Student: How does a binder grip a surface where greasy side chains lie among polar and acidic ones? The target is a response regulator transcription factor from Paenibacillus, and the binder is a nanobody, numbered sequentially.

Target: MRVGIVDDQQLVRHGFITLLTDKEDMEVVGEASDGREAVLLADRACPHALLMDVQMPEYSGIDATREILATCRTARLSF

Starting binder: EVQLQASGGGLVQPGGSLRLSCAASGIAVSSATMSWYRQAPGKQREVVATISTDGKPAYQDSVEGRFTISRDMAKNTVYLQMNSLKPEDTAVYFCNALRFGGTYRNYWGQGTQVTVSS

Folding the sequences together gives this model.
């Protein structure tokens, strides 16, 4: 399963990437620190899912999800 | 072959200091997010500090202000300066390299024991 990680806190984001990268059935294909970067990531890599922090700014998170769904069939999963 | 060699652990009294070193080979420390993790007996391994490829550090709340992560590109080595040590910091400390090349790959070093005790 190809996933992208979206979180505005560097320590948390890299900790999740490390954890998921140790899983045999997971492939982390990119990271993003906000909703705009998440859209760029989705467009570039078309991951199966984006794992997003629910506490990111609502405005950018909602707009990013809408744009991602318009270009890729990527699922959004909240932490 | 990527290898990470952690060293510098030991026994210190509360309030003391230690400096851990992670010598890397087969990978440039500037090309990866370098991190220190720790694992206390009976607990899960937790991230302590990271330094990104652009040199930006980040710290777990419990160590911020006391610990400093840094790197020396000429020696291809990452450091963790640990000041004002507390018994709660007692753990095995591990060096990690997280490198992106289309996907992420992890590399782990062997641990070095840090014991903070009277």
């Amino acid at each position: 399963m190809r996933v992208g990680i979206v979180d505005d806190q560097q320590l948390v984001r890299h900790g999740f990437i490390t954890l998921l990268t140790d899983k045999e059935d997971m492939e982390v294909v990119g990271e993003a620190s906000d909703g705009r970067e998440a859209v760029l990531l989705a467009d570039r890599a078309c991951p199966h899912a984006l794992l997003m922090d629910v506490q990111m700014p609502e405005y950018s998170g909602i707009d990013a999800t809408r744009e991602i769904l318009a270009t890729c069939r990527t699922a959004r999963l909240s932490f | 072959e990527v290898q990470l060699q952690a060293s510098g652990g030991g026994l210190v009294q509360p309030g003391g200091s230690l400096r851990l070193s992670c010598a890397a080979s087969g990978i440039a420390v500037s090309s990866a997010t370098m991190s220190w993790y720790r694992q206390a007996p009976g607990k899960q391994r937790e991230v302590v500090a990271t330094i990104s490829t652009d040199g930006k550090p980040a710290y777990q709340d419990s160590v911020e202000g006391r610990f400093t992560i840094s790197r020396d590109m000429a020696k291809n080595t990452v450091y963790l300066q640990m000041n004002s040590l507390k018994p709660e910091d007692t753990a095995v400390y591990f060096c990690n390299a997280l490198r992106f090349g289309g996907t992420y790959r992890n590399y782990w070093g062997q641990g070095t024991q840090v014991t903070v005790s009277s």

Tutor: It has to cover the greasy parts without stranding polar groups away from water. All structures and effects here come from computation, not experiment.

Student: Is a mutant with binder swaps Thr50 to Asn and Thr103 to His predicted to strengthen or weaken binding?

Tutor: Predicted to strengthen it, so this becomes the reference, our best so far. In CDR2, Asn50 keeps threonine's hydrogen bond to target Gln10 and contact with Leu11, and adds a bond to Gln10's backbone. His103, in CDR3, rests against target Glu27 as threonine did.

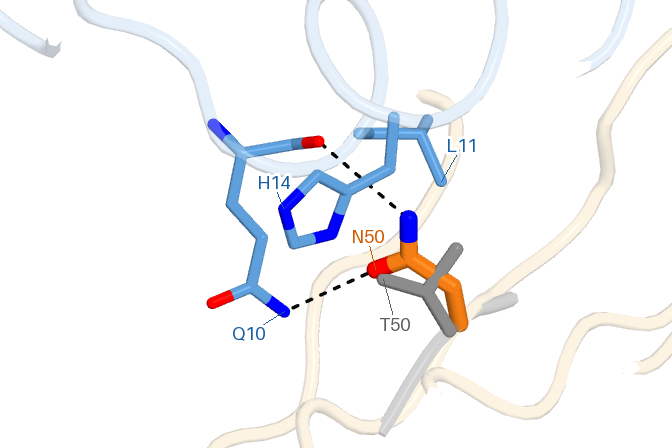
Thr50 to Asn near Gln10, Leu11 and His14, with old side chains gray, new ones orange and target residues blue. The close-ups each come from a single predicted structure, whose polar contacts are dashed; the description keeps to bonds found in a majority of the models.

Student: Does Asn50 to Ser impair binding?

Tutor: Yes, predicted binding is impaired. Serine loses both bonds to target Gln10 and only grazes Leu11, probably because it is too short.

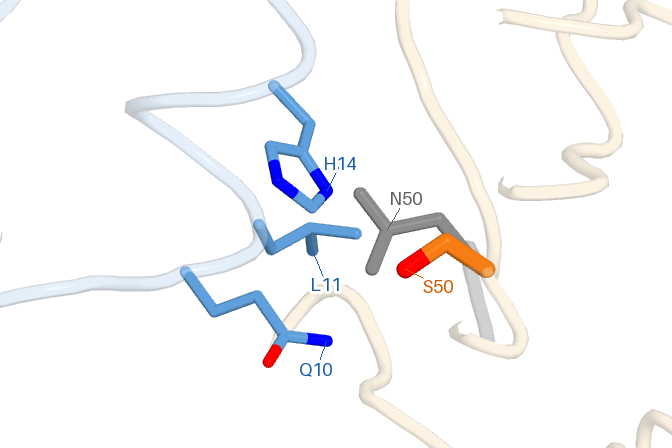
Asn50 to Ser near target Gln10, Leu11 and His14.

Student: How does returning His103 to Thr affect recognition?

Tutor: Predicted recognition looks essentially the same, and His103 stays. Either residue lies against target Glu27, which points to Asn50 as the source of the earlier gain.

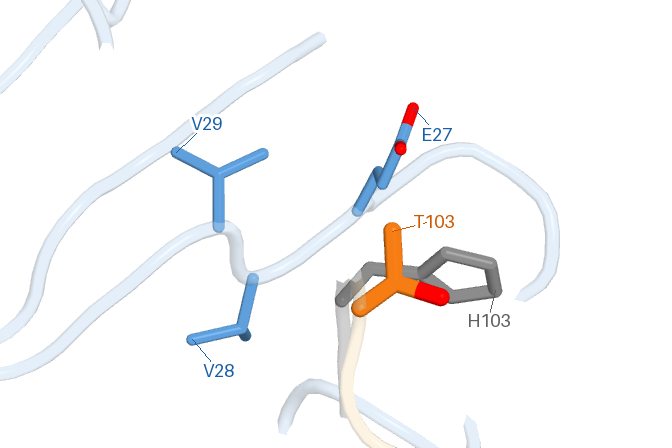
His103 to Thr near target Glu27, Val28 and Val29.

Student: Do Thr33 to His, Ser52 to Leu and Asn106 to Tyr do anything to binding?

Tutor: Yes, they greatly weaken predicted binding, and no reliable docking emerges. Thr33 in CDR1 had hydrogen-bonded to target His14, and Asn106 in CDR3 to Thr18 and Asp22. All three replacements are larger, so crowding is plausible.

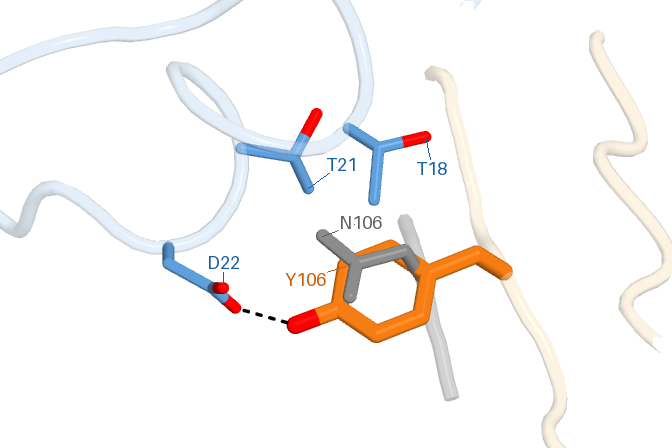
Asn106 to Tyr near target Thr18, Thr21 and Asp22.

Student: Would you class Tyr104 to Phe as affinity-enhancing, affinity-reducing or neutral?

Tutor: Affinity-enhancing in the model, making it the new reference. This CDR3 ring still covers target Ile17, Val28 and Gly30, and the backbone still bonds to Val28's. The hydrogen bond to Glu31 gives way to simple packing, so perhaps the hydroxyl never repaid the cost of leaving water.

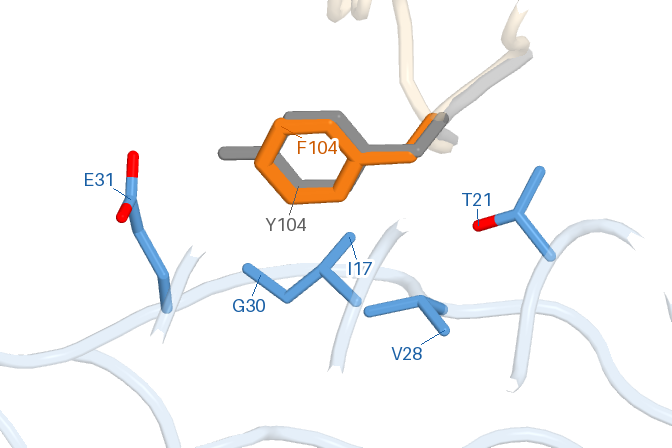
Tyr104 to Phe near target Ile17, Val28, Gly30 and Glu31.

Student: Should Ile51 to Asn, His103 to Ile and Phe104 to Gln strengthen or weaken binding?

Tutor: They are predicted to weaken it sharply, leaving the binder's placement uncertain. Ile51 hardly met the target, and His103 lay on target Glu27 and Val29. Losing the ring over Ile17 is a likely cause, though not an isolated one.

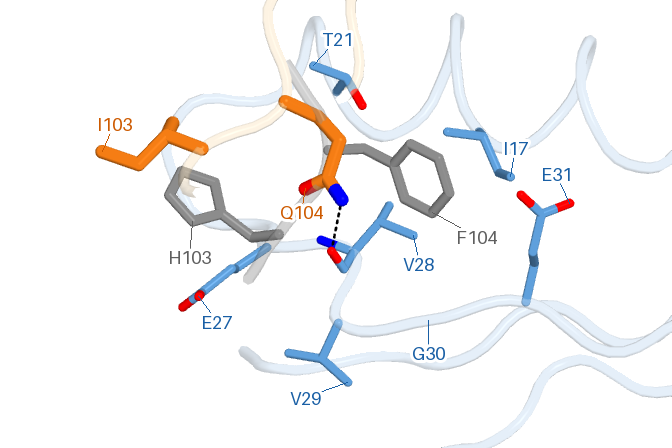
Phe104 to Gln and His103 to Ile near target Ile17 and Glu27 through Glu31.

Student: Do Thr33 to Val, Ser52 to Thr and Phe104 to Gln impair binding?

Tutor: Yes, severely, in the prediction. Thr52 gains contact with target Gln10, but Val33 cannot hydrogen-bond to His14, and Gln104 finds no lasting partner. The binder's Phe100 and His103 also leave target Val29 and Glu27, suggesting that CDR3 shifts.

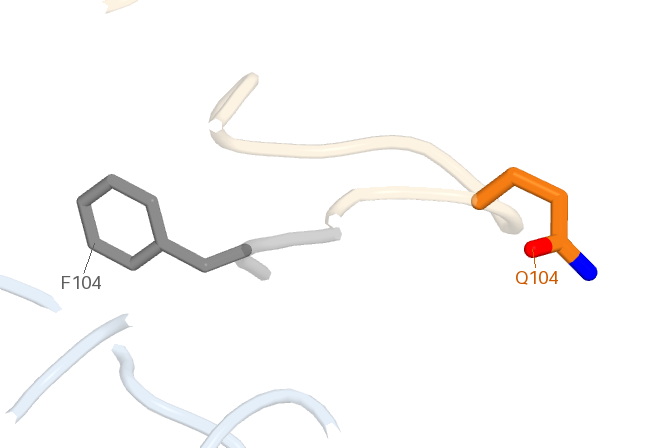
Phe104 to Gln, with the old binder laid onto the new pose.

Student: What happens to recognition with Lys56 to Asn and Phe104 to Val?

Tutor: Predicted recognition suffers badly. Asn56 in CDR2 adds a hydrogen bond to target Gln10, but Val104 touches only Val28 and loses the backbone bond. Being greasy seems insufficient without the ring's breadth.

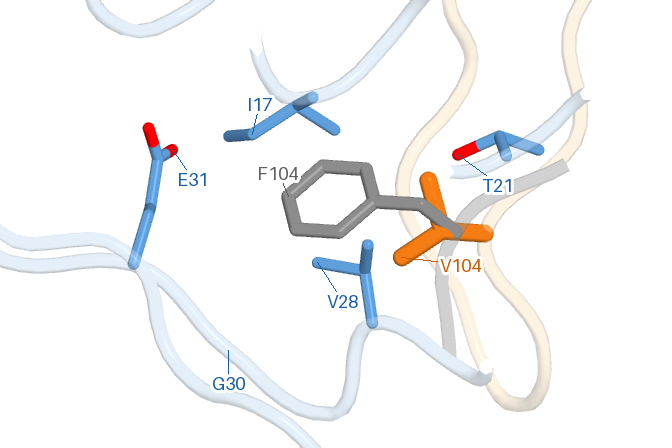
Phe104 to Val near target Ile17, Val28, Gly30 and Glu31.

Student: Does His103 to Tyr do anything at all?

Tutor: Not really, it's predicted to be neutral, so histidine remains. Both rings lean on target Glu27 and Val29.

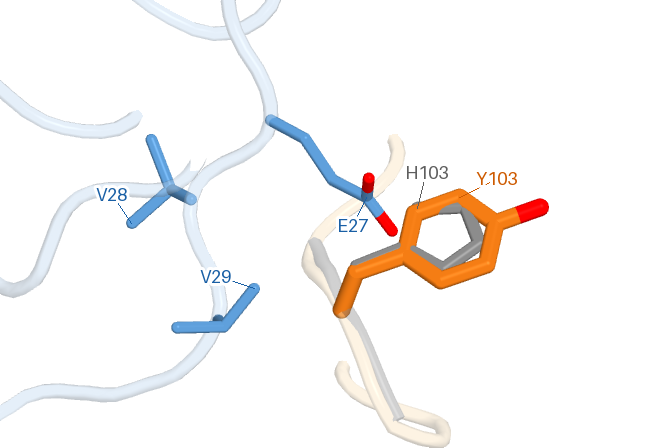
His103 to Tyr near target Glu27, Val28 and Val29.

Student: How would you classify Thr33 to Leu with Gly102 to Gln?

Tutor: Strongly affinity-reducing, as modelled. Leu33 touches target His14 without threonine's hydrogen bond, and the binder's Leu98 loses contact with that histidine. Gln102 holds nothing steadily. Bulk at 33 or lost glycine flexibility in CDR3 could be responsible.

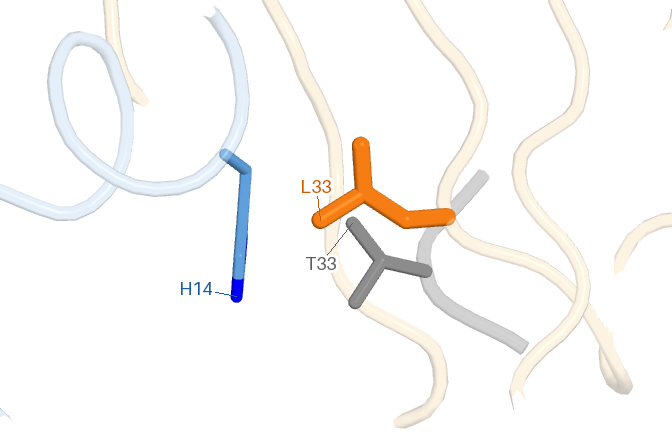
Thr33 to Leu beside target His14.

Student: Is Ser52 to Asn with Leu98 to Met expected to strengthen or weaken binding?

Tutor: Expected to weaken it. Asn52 gains a hydrogen bond to target Gln10, and Met98 in CDR3 adds Thr18 to leucine's contacts with His14 and Ile17. The binder's Thr33 loses its bond to His14, but the contacts don't clearly explain the decline.

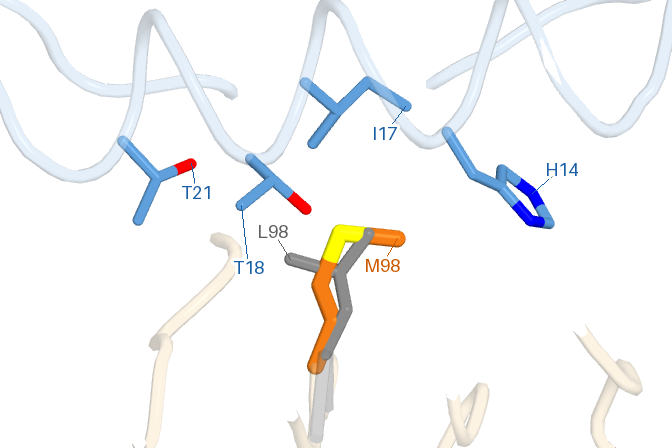
Leu98 to Met near target His14, Ile17, Thr18 and Thr21.

Student: Do Asn50 to Leu, Ala58 to Val and Leu98 to Ala impair binding?

Tutor: Yes, predicted binding falls steeply, with no trustworthy arrangement. Leucine cannot make asparagine's bonds to target Gln10, valine may crowd Gln10 and Leu11, and alanine probably leaves Ile17 less covered.

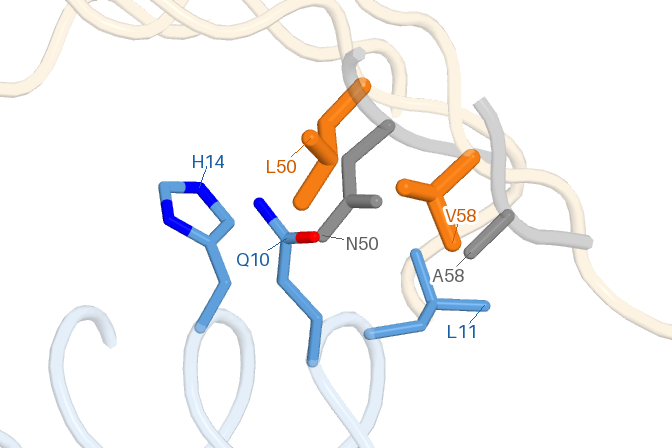
Asn50 to Leu and Ala58 to Val near target Gln10, Leu11 and His14.

Student: How is recognition affected by Leu98 to Asp and Gly102 to Lys?

Tutor: It suffers heavily in the model, which settles on no convincing complex. Gly102 only brushed target Val29, while Leu98 covered His14 and Ile17, where burying a charge would probably be costly.

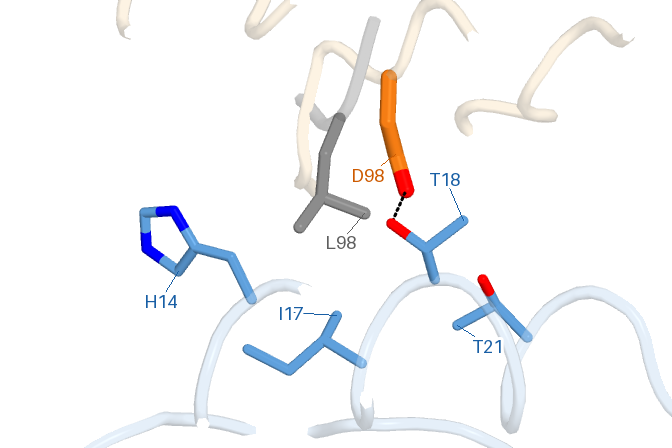
Leu98 to Asp near target His14, Ile17, Thr18 and Thr21.

Student: Do Ala58 to Gly, Leu98 to Tyr and Phe104 to Thr change anything?

Tutor: Yes, predicted binding is far weaker, and the docking is unresolved. Ala58 loses the methyl beside target Gln10 and Leu11, and both residues covering Ile17 change at once, so the blame can't be divided.

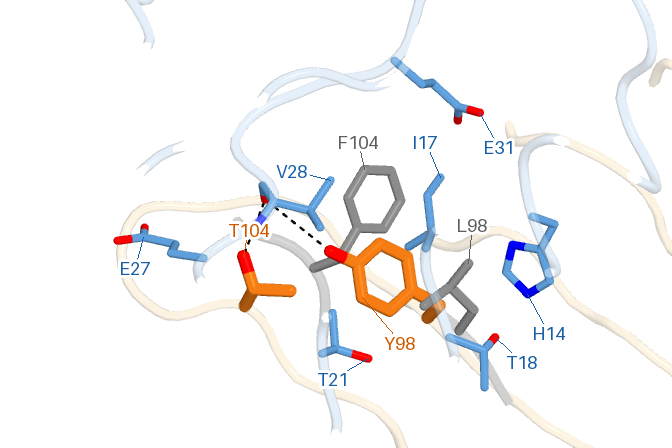
Leu98 to Tyr and Phe104 to Thr near target His14, Ile17 and Val28.

Student: Is Lys56 to Arg enhancing, reducing or neutral?

Tutor: Neutral by prediction, so lysine stays. Both make the same backbone hydrogen bond with target Gln10, which may be why the side chain matters little.

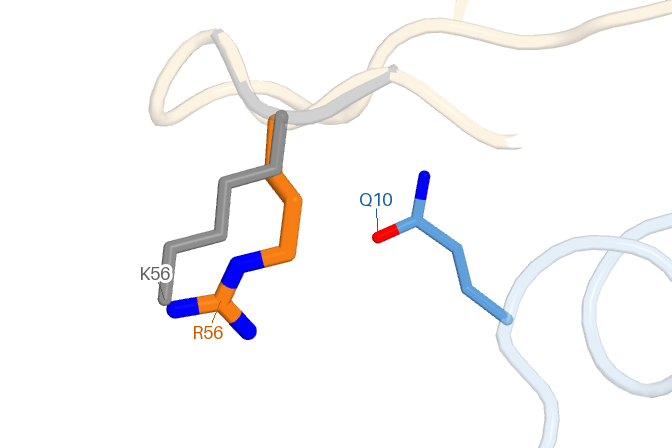
Lys56 to Arg beside target Gln10.

Student: Are Thr33 to Ala, Asp54 to Glu and Asn106 to Ala predicted to strengthen or weaken binding?

Tutor: Predicted to strengthen it, and all three enter the reference. Ala33 still touches target His14, whose hydrogen bond now comes from the binder's Asn50. Position 54 stays clear of the target. Ala106 gives up bonds to target Thr18 and Asp22, and the binder's Tyr37 also releases Thr18. Those bonds may have been worth little, but the contacts don't fully explain the gain.

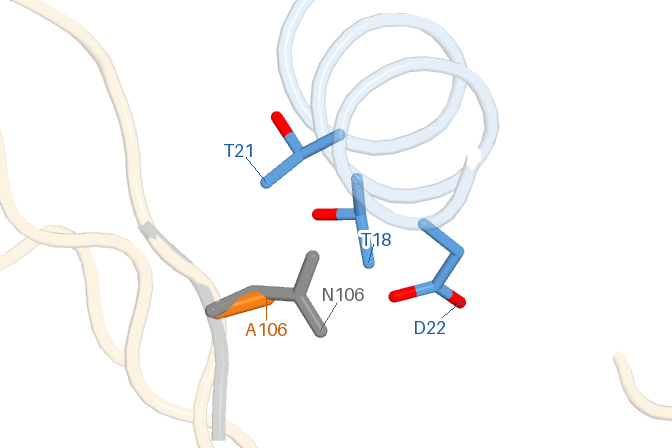
Asn106 to Ala near target Thr18, Thr21 and Asp22.

Student: Do Ala33 to Asn, Asn50 to Ser and Phe104 to Lys impair binding?

Tutor: Yes, drastically in the prediction, and no dependable fit appears. Asn50 had bridged target Gln10 and His14, and serine there already fared worse alone. Lysine also brings a charge toward greasy Ile17 and Val28.

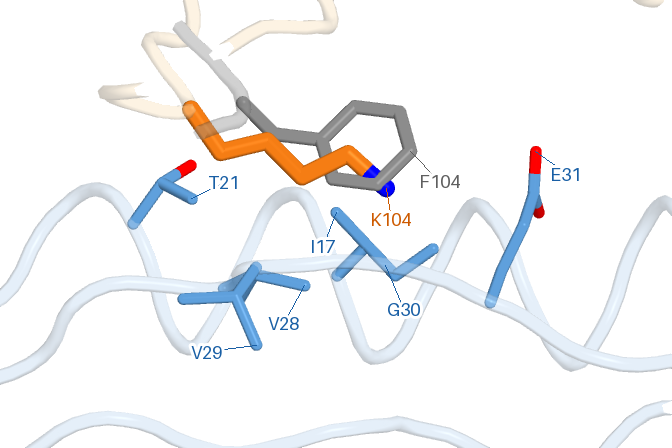
Phe104 to Lys near target Ile17, Val28 and Glu31.

Student: What do Asn50 to Ala and Tyr59 to Ser do to recognition?

Tutor: Predicted recognition suffers, so the reference stands. Ala50 cannot bond to target Gln10 or His14, and position 59 only skims Leu11 either way. The binder's Tyr37 regains target Thr18, evidently without compensating.

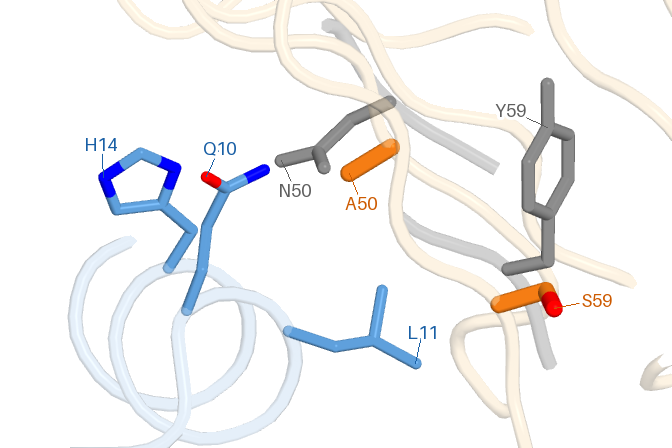
Asn50 to Ala and Tyr59 to Ser near target Gln10, Leu11 and His14.

Student: Which design comes out best?

Tutor: The one carrying Ala33, Asn50, Glu54, His103, Phe104 and Ala106. It has a confidently modelled interface and is predicted to bind far better than the start.

Final binder: EVQLQASGGGLVQPGGSLRLSCAASGIAVSSAAMSWYRQAPGKQREVVANISTEGKPAYQDSVEGRFTISRDMAKNTVYLQMNSLKPEDTAVYFCNALRFGGHFRAYWGQGTQVTVSS

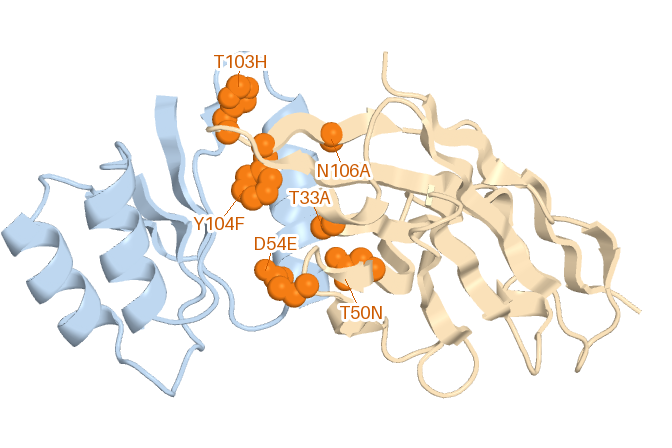
The final complex, with the target pale blue, the binder pale orange and changed side chains as orange spheres.

Student: So what does this target want?

Tutor: The predictions favor two anchors. One is Asn50, whose amide reaches target Gln10 and His14. The other is Phe104, spread over target Ile17, Val28 and Gly30, with a backbone bond to Val28. Between them they favor Leu98 against target His14 and Ile17, and small residues at binder positions 33 and 58, though that evidence comes from combined swaps. Positions 56 and 103 tolerate some variety, and 106 can do without its hydrogen bonds.

The predictions argue against shortening Asn50 or losing the ring at 104 and, less certainly, against bulk at 33, charge at 98 or replacing Gly102. Extra hydrogen bonds alone do not assure better predicted binding.